# Mutating a minibinder against a Bacillales ferritin-like protein

The target is a ferritin-like domain-containing protein from Bacillales. The site spans several helices and their neighboring loops, including the start of the chain, and mixes nonpolar side chains with polar and charged ones.

Target sequence: MALVGELTAIRFYRRLMDMAPNAEHREQIEHAYKDEHKHYRMFAHLYFRLTGRRPDVQPMTVTFATYEEGLKKAFYDEVEAAELYRDTQLLTRSQTIRDIFYEAMTDEMEHAARFSFIYHQL

Starting minibinder, 65 residues: MSKKEKIEEIIRYLNNAILSIEIQIEILKEDADDPEGKEEREKAIERLEAEQKELEERVKKLKKQ

Structure prediction before any mutation:
């Protein structure tokens, strides 16, 4: 779910940025958007290290009618992603793997906070 | 959405879950040489491998439709 979730978020957040009502909203979403690219690269590299293969993944489509609806969904997606990355971090004692998932987990928690903050302005 | 498109979306979801399980198994295997928690790790891997097989079989059935 990590690789697919990151690709899905990249496309989803690009659309949200295009629908943002002002520069502040766009900038907050853009921060998360850039981090999702970073996460995808981190996870793709880890996948190759663990398996010797490049991931063959396709993003899922996210459907929503309004900016407000999409932003709310993005918030929940970030909370769920943070929980997944925490649980994955806890599977191992490998510091390298734990650091990757800790960085992703804390970024997702930050994104949820950003989305909640701008959602409250609507 | 057509029946065919719904089936394809389900297959994508299942393949994504299978990939996630594969990653978890490989992460657990990184600690294979650690005697602490060995039994719990082996049980977790077995459970994940069983779940992976179940999902792979579901994908196989859906592709026959």
């Amino acid at each position: 779910m990590a690789l697919v979730g990151e690709l899905t978020a990249i496309r989803f957040y690009r659309r949200l940025m295009d629908m943002a009502p002002n520069a502040e909203h766009r900038e907050q979403i853009e921060h998360a958007y850039k981090d999702e690219h970073k996460h995808y690269r981190m996870f793709a590299h880890l996948y190759f290290r663990l398996t010797g293969r490049r991931p063959d993944v396709q993003p899922m489509t996210v459907t929503f009618a309004t900016y407000e609806e999409g932003l709310k969904k993005a918030f929940y997606d970030e909370v769920e992603a943070a929980e997944l990355y925490r649980d994955t971090q806890l599977l191992t004692r490998s510091q390298t793997i734990r650091d990757i998932f800790y960085e992703a987990m804390t970024d997702e928690m930050e994104h949820a906070a950003r989305f909640s903050f701008i959602y409250h302005q609507l | 959405m057509s029946k065919k498109e719904k089936i394809e979306e389900i297959i994508r979801y299942l393949n994504n879950a299978i990939l996630s399980i594969e990653i978890q198994i490989e992460i657990l295997k990184e600690d294979a040489d650690d005697p602490e928690g060995k039994e719990e790790r082996e049980k977790a891997i077995e459970r994940l491998e069983a779940e992976q097989k179940e999902l792979e079989e579901r994908v196989k059935k859906l592709k026959k439709q």

All structures and binding outcomes here are computed predictions, and none comes from an assay. Each variant is built on and compared with the current lead, meaning the best design so far. Mutations are always in the binder.

## Arg41Trp

Arg41 sits in helix 2 and has no steady contact with the target. The predicted affinity with Arg41Trp trails that of the starting design, which remains the lead. The variant cannot be placed reliably on the target, so contacts do not explain the loss.

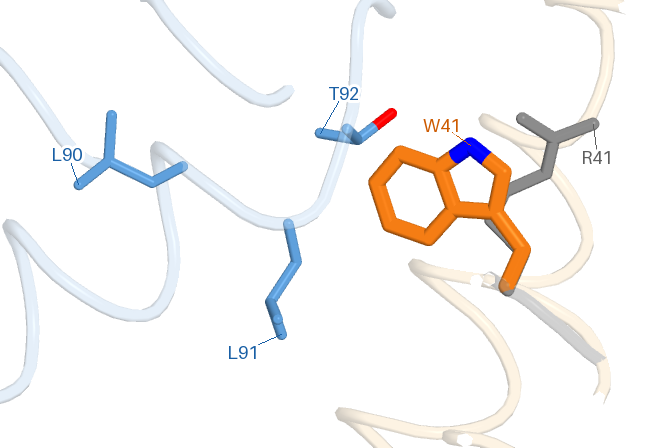
Arg41Trp overlaid on the earlier pose, with the old side chain in gray, the new one in orange, and target Leu90, Leu91 and Thr92 in blue. Here and below, any dashes link polar atoms that lie close in one sampled model; only those that persist from model to model count as bonds in the text.

## Glu22Met, Glu30Asp and Asp31Phe

Glu22, in helix 1, hydrogen-bonds to target Tyr47 and pairs with Arg53. In the binder's loop, Glu30 pairs with target Arg49 and touches Leu50 and Ile97, while Asp31 hydrogen-bonds to target Thr92 and the Arg93 backbone. With all three mutated, modelled affinity decreases. No dependable pose emerges. Losing polar partners is a plausible cause, but no single mutation can be blamed.

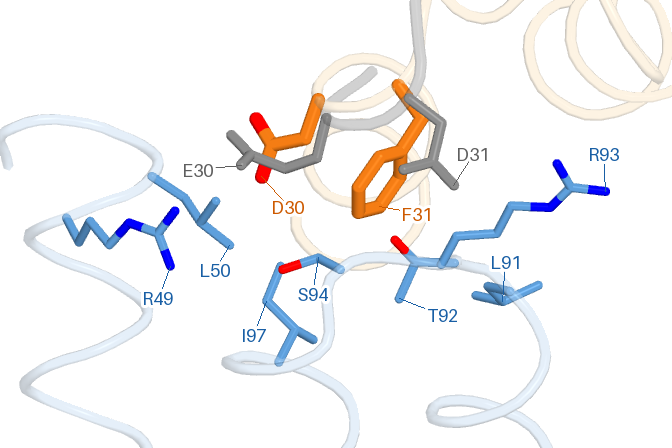
Asp31Phe and Glu30Asp overlaid on the earlier pose, near target Arg49, Leu50, Thr92 and Arg93.

## Ile23Asn and Glu36Phe

Ile23, in helix 1, rests against target Tyr47, and loop residue Glu36 forms a salt bridge with target Arg93. Taken together, these mutations appear to disfavor predicted binding. The variant's placement is uncertain, though giving up a nonpolar contact or a charge pair could each be costly.

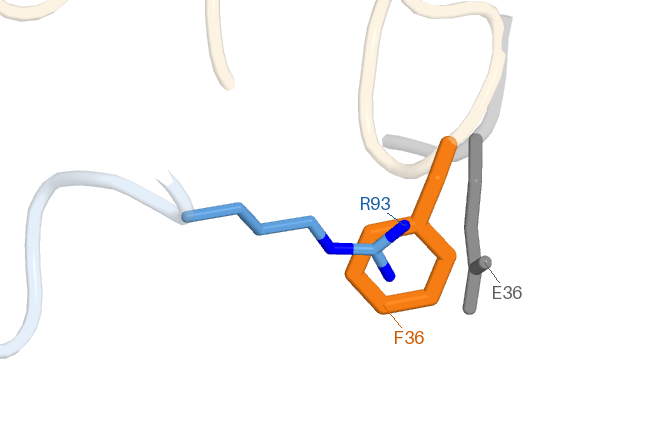
Glu36Phe overlaid on the earlier pose beside target Arg93.

## Ile23Phe

Here Ile23, with its contact to target Tyr47, changes alone. The computed verdict is a large gain, and this becomes the current lead. Phe23 reaches target Leu3, Leu46, Tyr47, Leu50 and Phe101, suggesting that the ring fills a hydrophobic pocket that isoleucine leaves partly empty. Elsewhere, binder Asn16 gains a hydrogen bond to the target Gln58 backbone, and binder Glu30 loses its salt bridge.

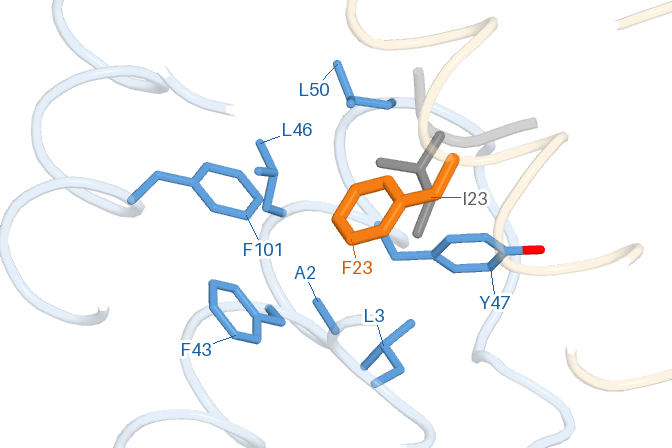
Ile23Phe among target Leu3, Phe43, Leu46, Tyr47, Leu50 and Phe101.

## Glu36Lys

This mutation reverses the charge of Glu36, which pairs with target Arg93. The predicted affinity roughly equals that of the current lead, so glutamate stays. Lys36 still lies against that arginine despite the like charge, and binder Gln24 picks up a contact with target Leu91. The salt bridge probably contributes little.

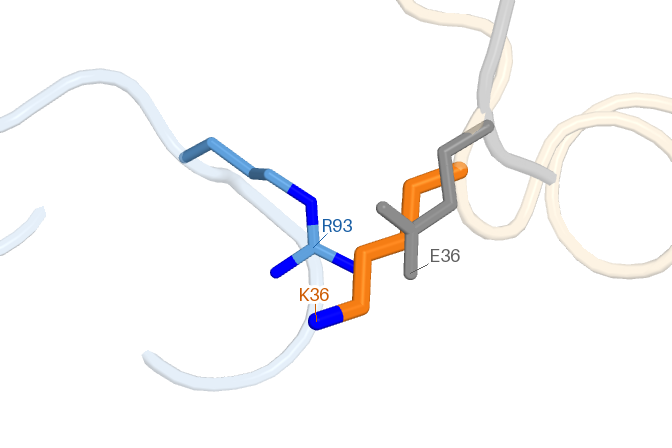
Glu36Lys beside target Arg93.

## Asn16Met

Asn16, in helix 1, touches target Val4 and hydrogen-bonds to the Gln58 backbone. With Asn16Met, modelled affinity falls below the current lead's. Methionine keeps the Val4 contact, but its side chain cannot donate a hydrogen bond, which likely accounts for the loss. Binder Arg12 also loses touch with target Gln58.

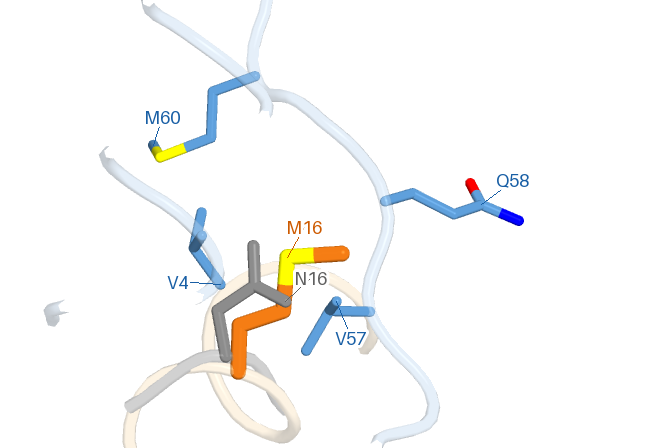
Asn16Met near target Val4, Val57, Gln58 and Met60.

## Leu19Thr

Leu19, in helix 1, contacts target Leu3, Tyr47, Pro55, Asp56 and Val57. On its own, Leu19Thr is predicted to favor binding, and it is carried forward. Thr19 touches only target Tyr47 and Val57, while binder Glu22 gains target Thr51 and binder Phe23 loses target Phe101. The contacts offer no clear explanation; perhaps a smaller side chain lets the helix settle more comfortably.

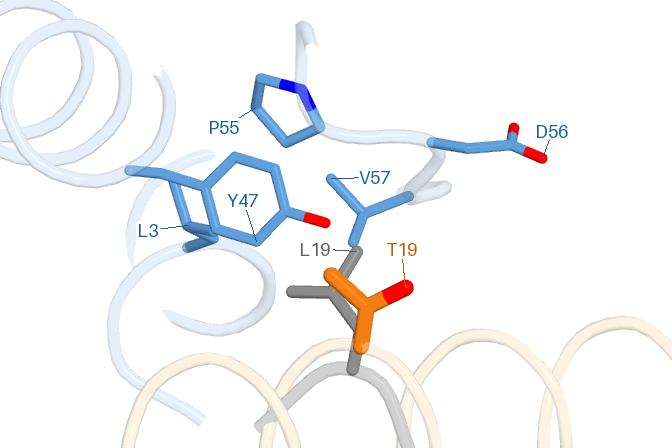
Leu19Thr near target Leu3, Tyr47, Pro55, Asp56 and Val57.

## Ile27Val

Ile27, in helix 1, sits against target Thr92, Ile97 and Phe101. The computed verdict on shortening it is neutral, and isoleucine stays. Of those partners, Val27 keeps only Phe101. New contacts elsewhere may compensate, including a hydrogen bond from binder Arg41 to the target Leu91 backbone.

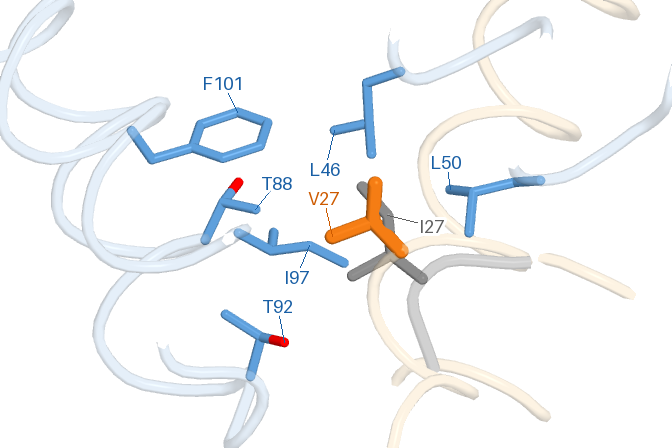
Ile27Val near target Thr92, Ile97 and Phe101.

## Ala32Gly

Ala32 lies in the loop without a persistent target contact. The affinity expected with Ala32Gly is about that of the current lead, which is retained. Glycine makes no steady contact either, and binder Asp34 loses its salt bridge to target Arg93 at no apparent cost.

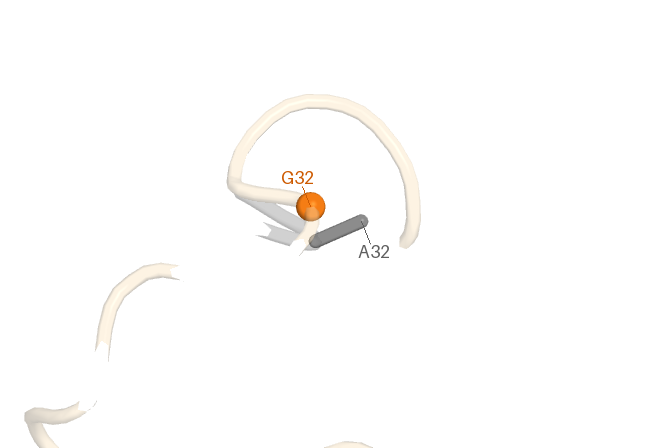
Ala32Gly, with no target residue close enough to draw.

## Glu22Gln, Phe23Leu and Glu30Lys

Glu22 contacts target Tyr47, Thr51 and Arg53. Phe23 nestles among target Leu3, Phe43, Leu46, Tyr47 and Leu50, and Glu30 touches target Leu50 and Ile97. With the three mutations, predicted affinity drops sharply.

Gln22 keeps the hydrogen bond to target Tyr47 but loses the salt bridge, Leu23 reaches only target Leu46 and Tyr47, and Lys30 retains only target Leu50. A less filled pocket would fit the Ile23Phe result, although the charge changes may also matter.

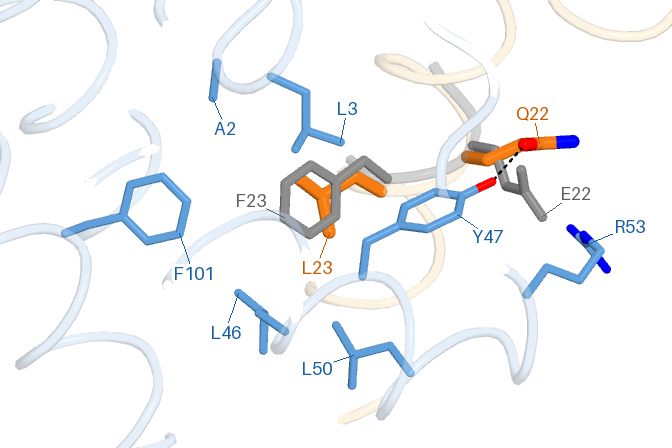
Phe23Leu and Glu22Gln near target Leu3, Leu46, Tyr47 and Arg53.

## Leu28Phe and Asp31Asn

Leu28, in helix 1, touches target Leu91, and Asp31 hydrogen-bonds to target Thr92 and the Arg93 backbone. As a pair, these mutations are predicted to favor binding, and both join the lead.

Phe28 covers target Thr88 as well as Leu91, and Asn31 keeps the backbone bond. Binder Gln24 now hydrogen-bonds to target Thr88, and the binder's Ile27 backbone to target Thr92. This end of the helix seems better seated, though neither mutation can take sole credit.

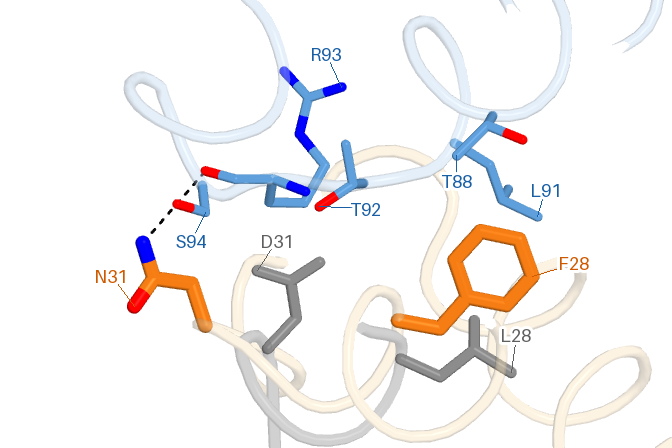
Asp31Asn and Leu28Phe near target Thr88, Leu91, Thr92 and Arg93.

## Ser20Asp, Phe28Leu and Asp34Ser

Ser20, in helix 1, only grazes target Met1 and Val4. Phe28 lies on target Thr88 and Leu91, and loop residue Asp34 pairs with target Arg93. The modelled affinity of this variant is level with the current lead's, so it is not kept.

Asp20 hydrogen-bonds to the backbone of target Met1, Leu3 and Val4. Meanwhile, Leu28 loses target Thr88 and Ser34 cannot form the salt bridge. Gains and losses may be cancelling.

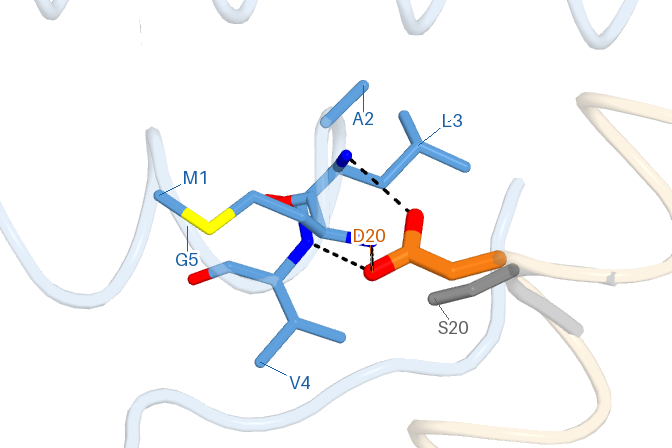
Ser20Asp beside target Met1 through Gly5.

## Asp33Pro

Asp33 is a loop residue with no lasting target contact. With Asp33Pro, predicted affinity decreases greatly. Proline has no steady contact either, but binder Gln24 loses its bond to target Thr88, and binder Ile27 loses its hold on target Thr92. Proline restricts backbone geometry, so it may reshape the loop and disturb the adjoining helix.

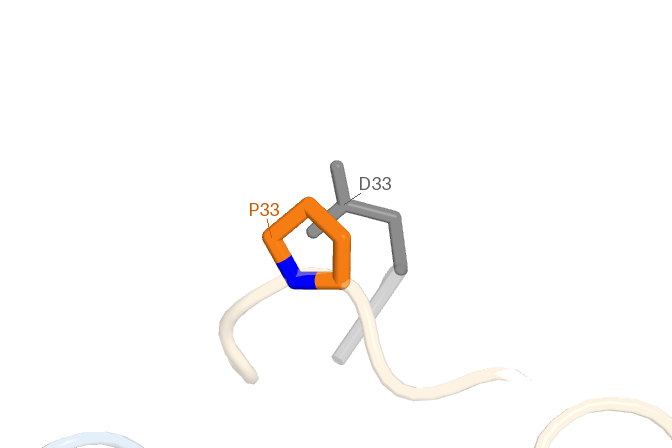
Asp33Pro, with no target residue near enough to show.

## Ile27Val alongside Phe28 and Asn31

Ile27 now touches target Leu46, Thr88, Thr92, Ile97 and Phe101. Taken alone, Ile27Val again appears neutral for predicted binding, and the lead is unchanged. Valine keeps target Thr92, Ile97 and Phe101, along with the backbone hydrogen bond. Isoleucine's extra carbon seems dispensable in both backgrounds.

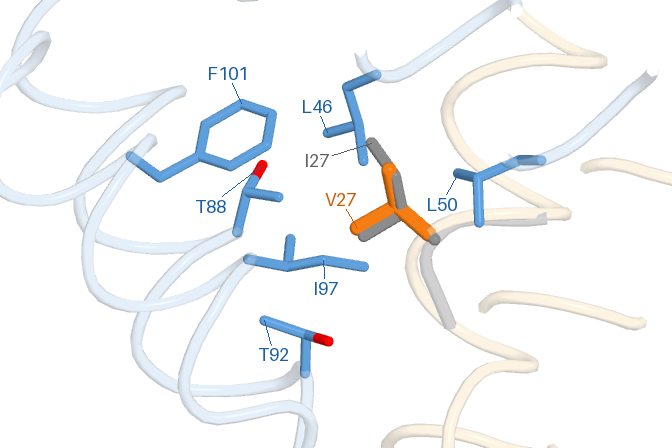
Ile27Val among target Leu46, Thr88, Thr92, Ile97 and Phe101.

## Asn16Trp and Glu30Tyr

Asn16 still touches target Val4 and bonds to the Gln58 backbone, while Glu30 lies against target Leu50 and Ile97. The computed verdict is a large loss.

Trp16 spreads over target Val4, Val57, Gln58 and Met60 without the hydrogen bond, and Tyr30 adds target Ser94. However, binder Phe23 loses target Leu50, and binder Ile27 loses target Thr92. The added bulk may displace the helix, and the missing bond echoes Asn16Met.

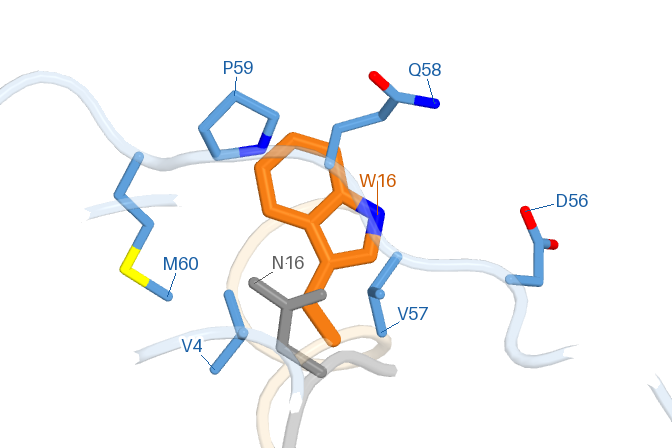
Asn16Trp near target Val4, Val57, Gln58 and Met60.

## Phe23Gln, Gln24Asn and Ala44Asp

Phe23 occupies the hydrophobic pocket, its neighbor Gln24 bonds to target Thr88, and Ala44 in helix 2 just brushes target Leu91. The predicted affinity with these mutations trails the current lead's by a wide margin. There is no trustworthy pose to inspect. Replacing the pocket's aromatic ring with a polar amide is the likeliest cause, but it is not isolated here.

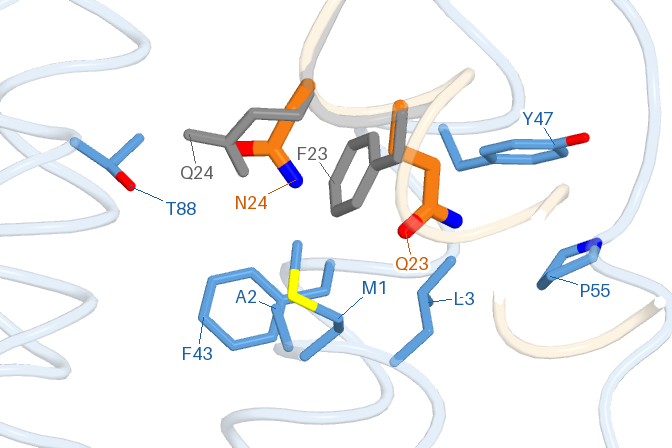
Phe23Gln and Gln24Asn overlaid on the earlier pose, near target Leu3, Phe43, Tyr47 and Thr88.

## Glu36Thr

Glu36 now leans on target Arg93 without a salt bridge. With Glu36Thr, modelled affinity about matches that of the current lead, which stays. Threonine makes the same contact, and as with lysine, the charge here seems unimportant.

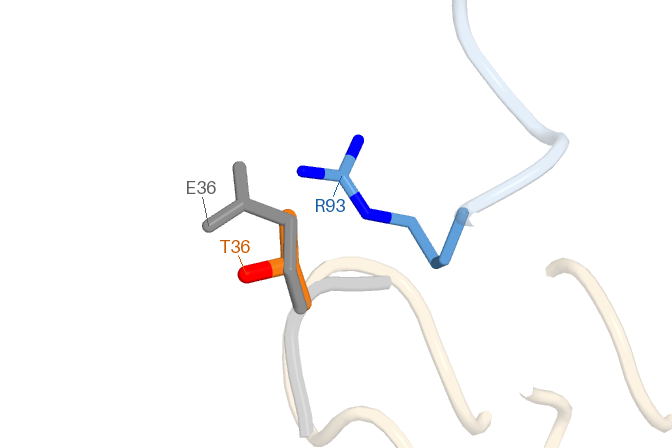
Glu36Thr beside target Arg93.

## Ser20Asp, Gln24Met and Asn31Gln

Ser20 lightly touches target Met1 and Val4, Gln24 bonds to target Thr88, and Asn31 bonds to the target Arg93 backbone. Together, these mutations are predicted to favor binding, and all are kept.

Asp20 hydrogen-bonds to the backbone of target Leu3 and Val4. A carboxylate suits the start of a helix, where backbone NH groups lack partners. Met24 and Gln31 touch target Thr88 and Arg93 respectively, without the old hydrogen bonds. Asp20 is a plausible contributor, but it is never tested alone and also appears in a neutral variant.

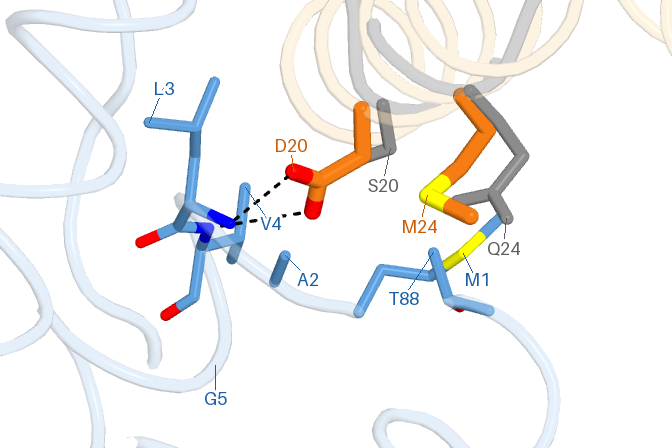
Ser20Asp and Gln24Met near target Met1, Leu3, Val4 and Thr88.

## The resulting design

The best design overall carries Leu19Thr, Ser20Asp, Ile23Phe, Gln24Met, Leu28Phe and Asp31Gln, and is predicted to bind far better than the starting one.

Final sequence: MSKKEKIEEIIRYLNNAITDIEFMIEIFKEQADDPEGKEEREKAIERLEAEQKELEERVKKLKKQ

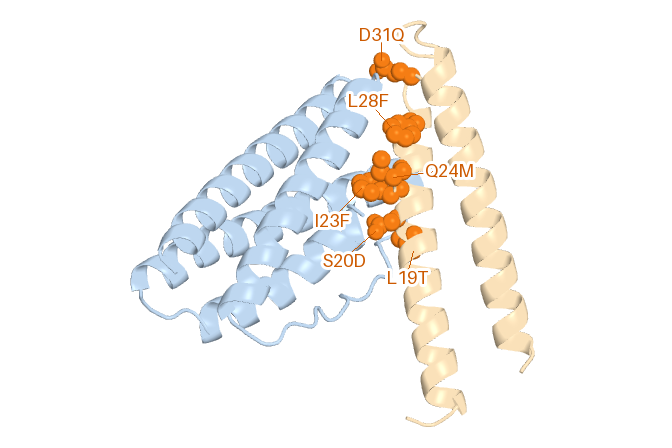
The whole final complex, with the target in pale blue, the binder in pale orange, and side chains that differ from the start as orange spheres.

## What this target wants from a binder

The predictions favor an interface carried by binder helix 1. The clearest preference is phenylalanine at position 23, in the pocket formed by target Ala2, Leu3, Phe43, Leu46 and Tyr47. Single mutations also favor threonine over leucine at 19, and a hydrogen-bonding asparagine at 16, facing the target Gln58 backbone. Isoleucine or valine serves at 27.

With less certainty, because the mutations come in groups, the predictions favor aspartate at binder position 20 against the target's N-terminal backbone, glutamate at 22 beside target Tyr47 and Arg53, and methionine at 24 with phenylalanine at 28 over target Thr88 and Leu91.

In the binder's loop, glycine at 32 and a change of charge at 36 are tolerated. The predictions argue against proline at 33, tryptophan at 41, large nonpolar residues at 16, and smaller or polar residues at 23. Even a position with no steady target contact can be costly to mutate.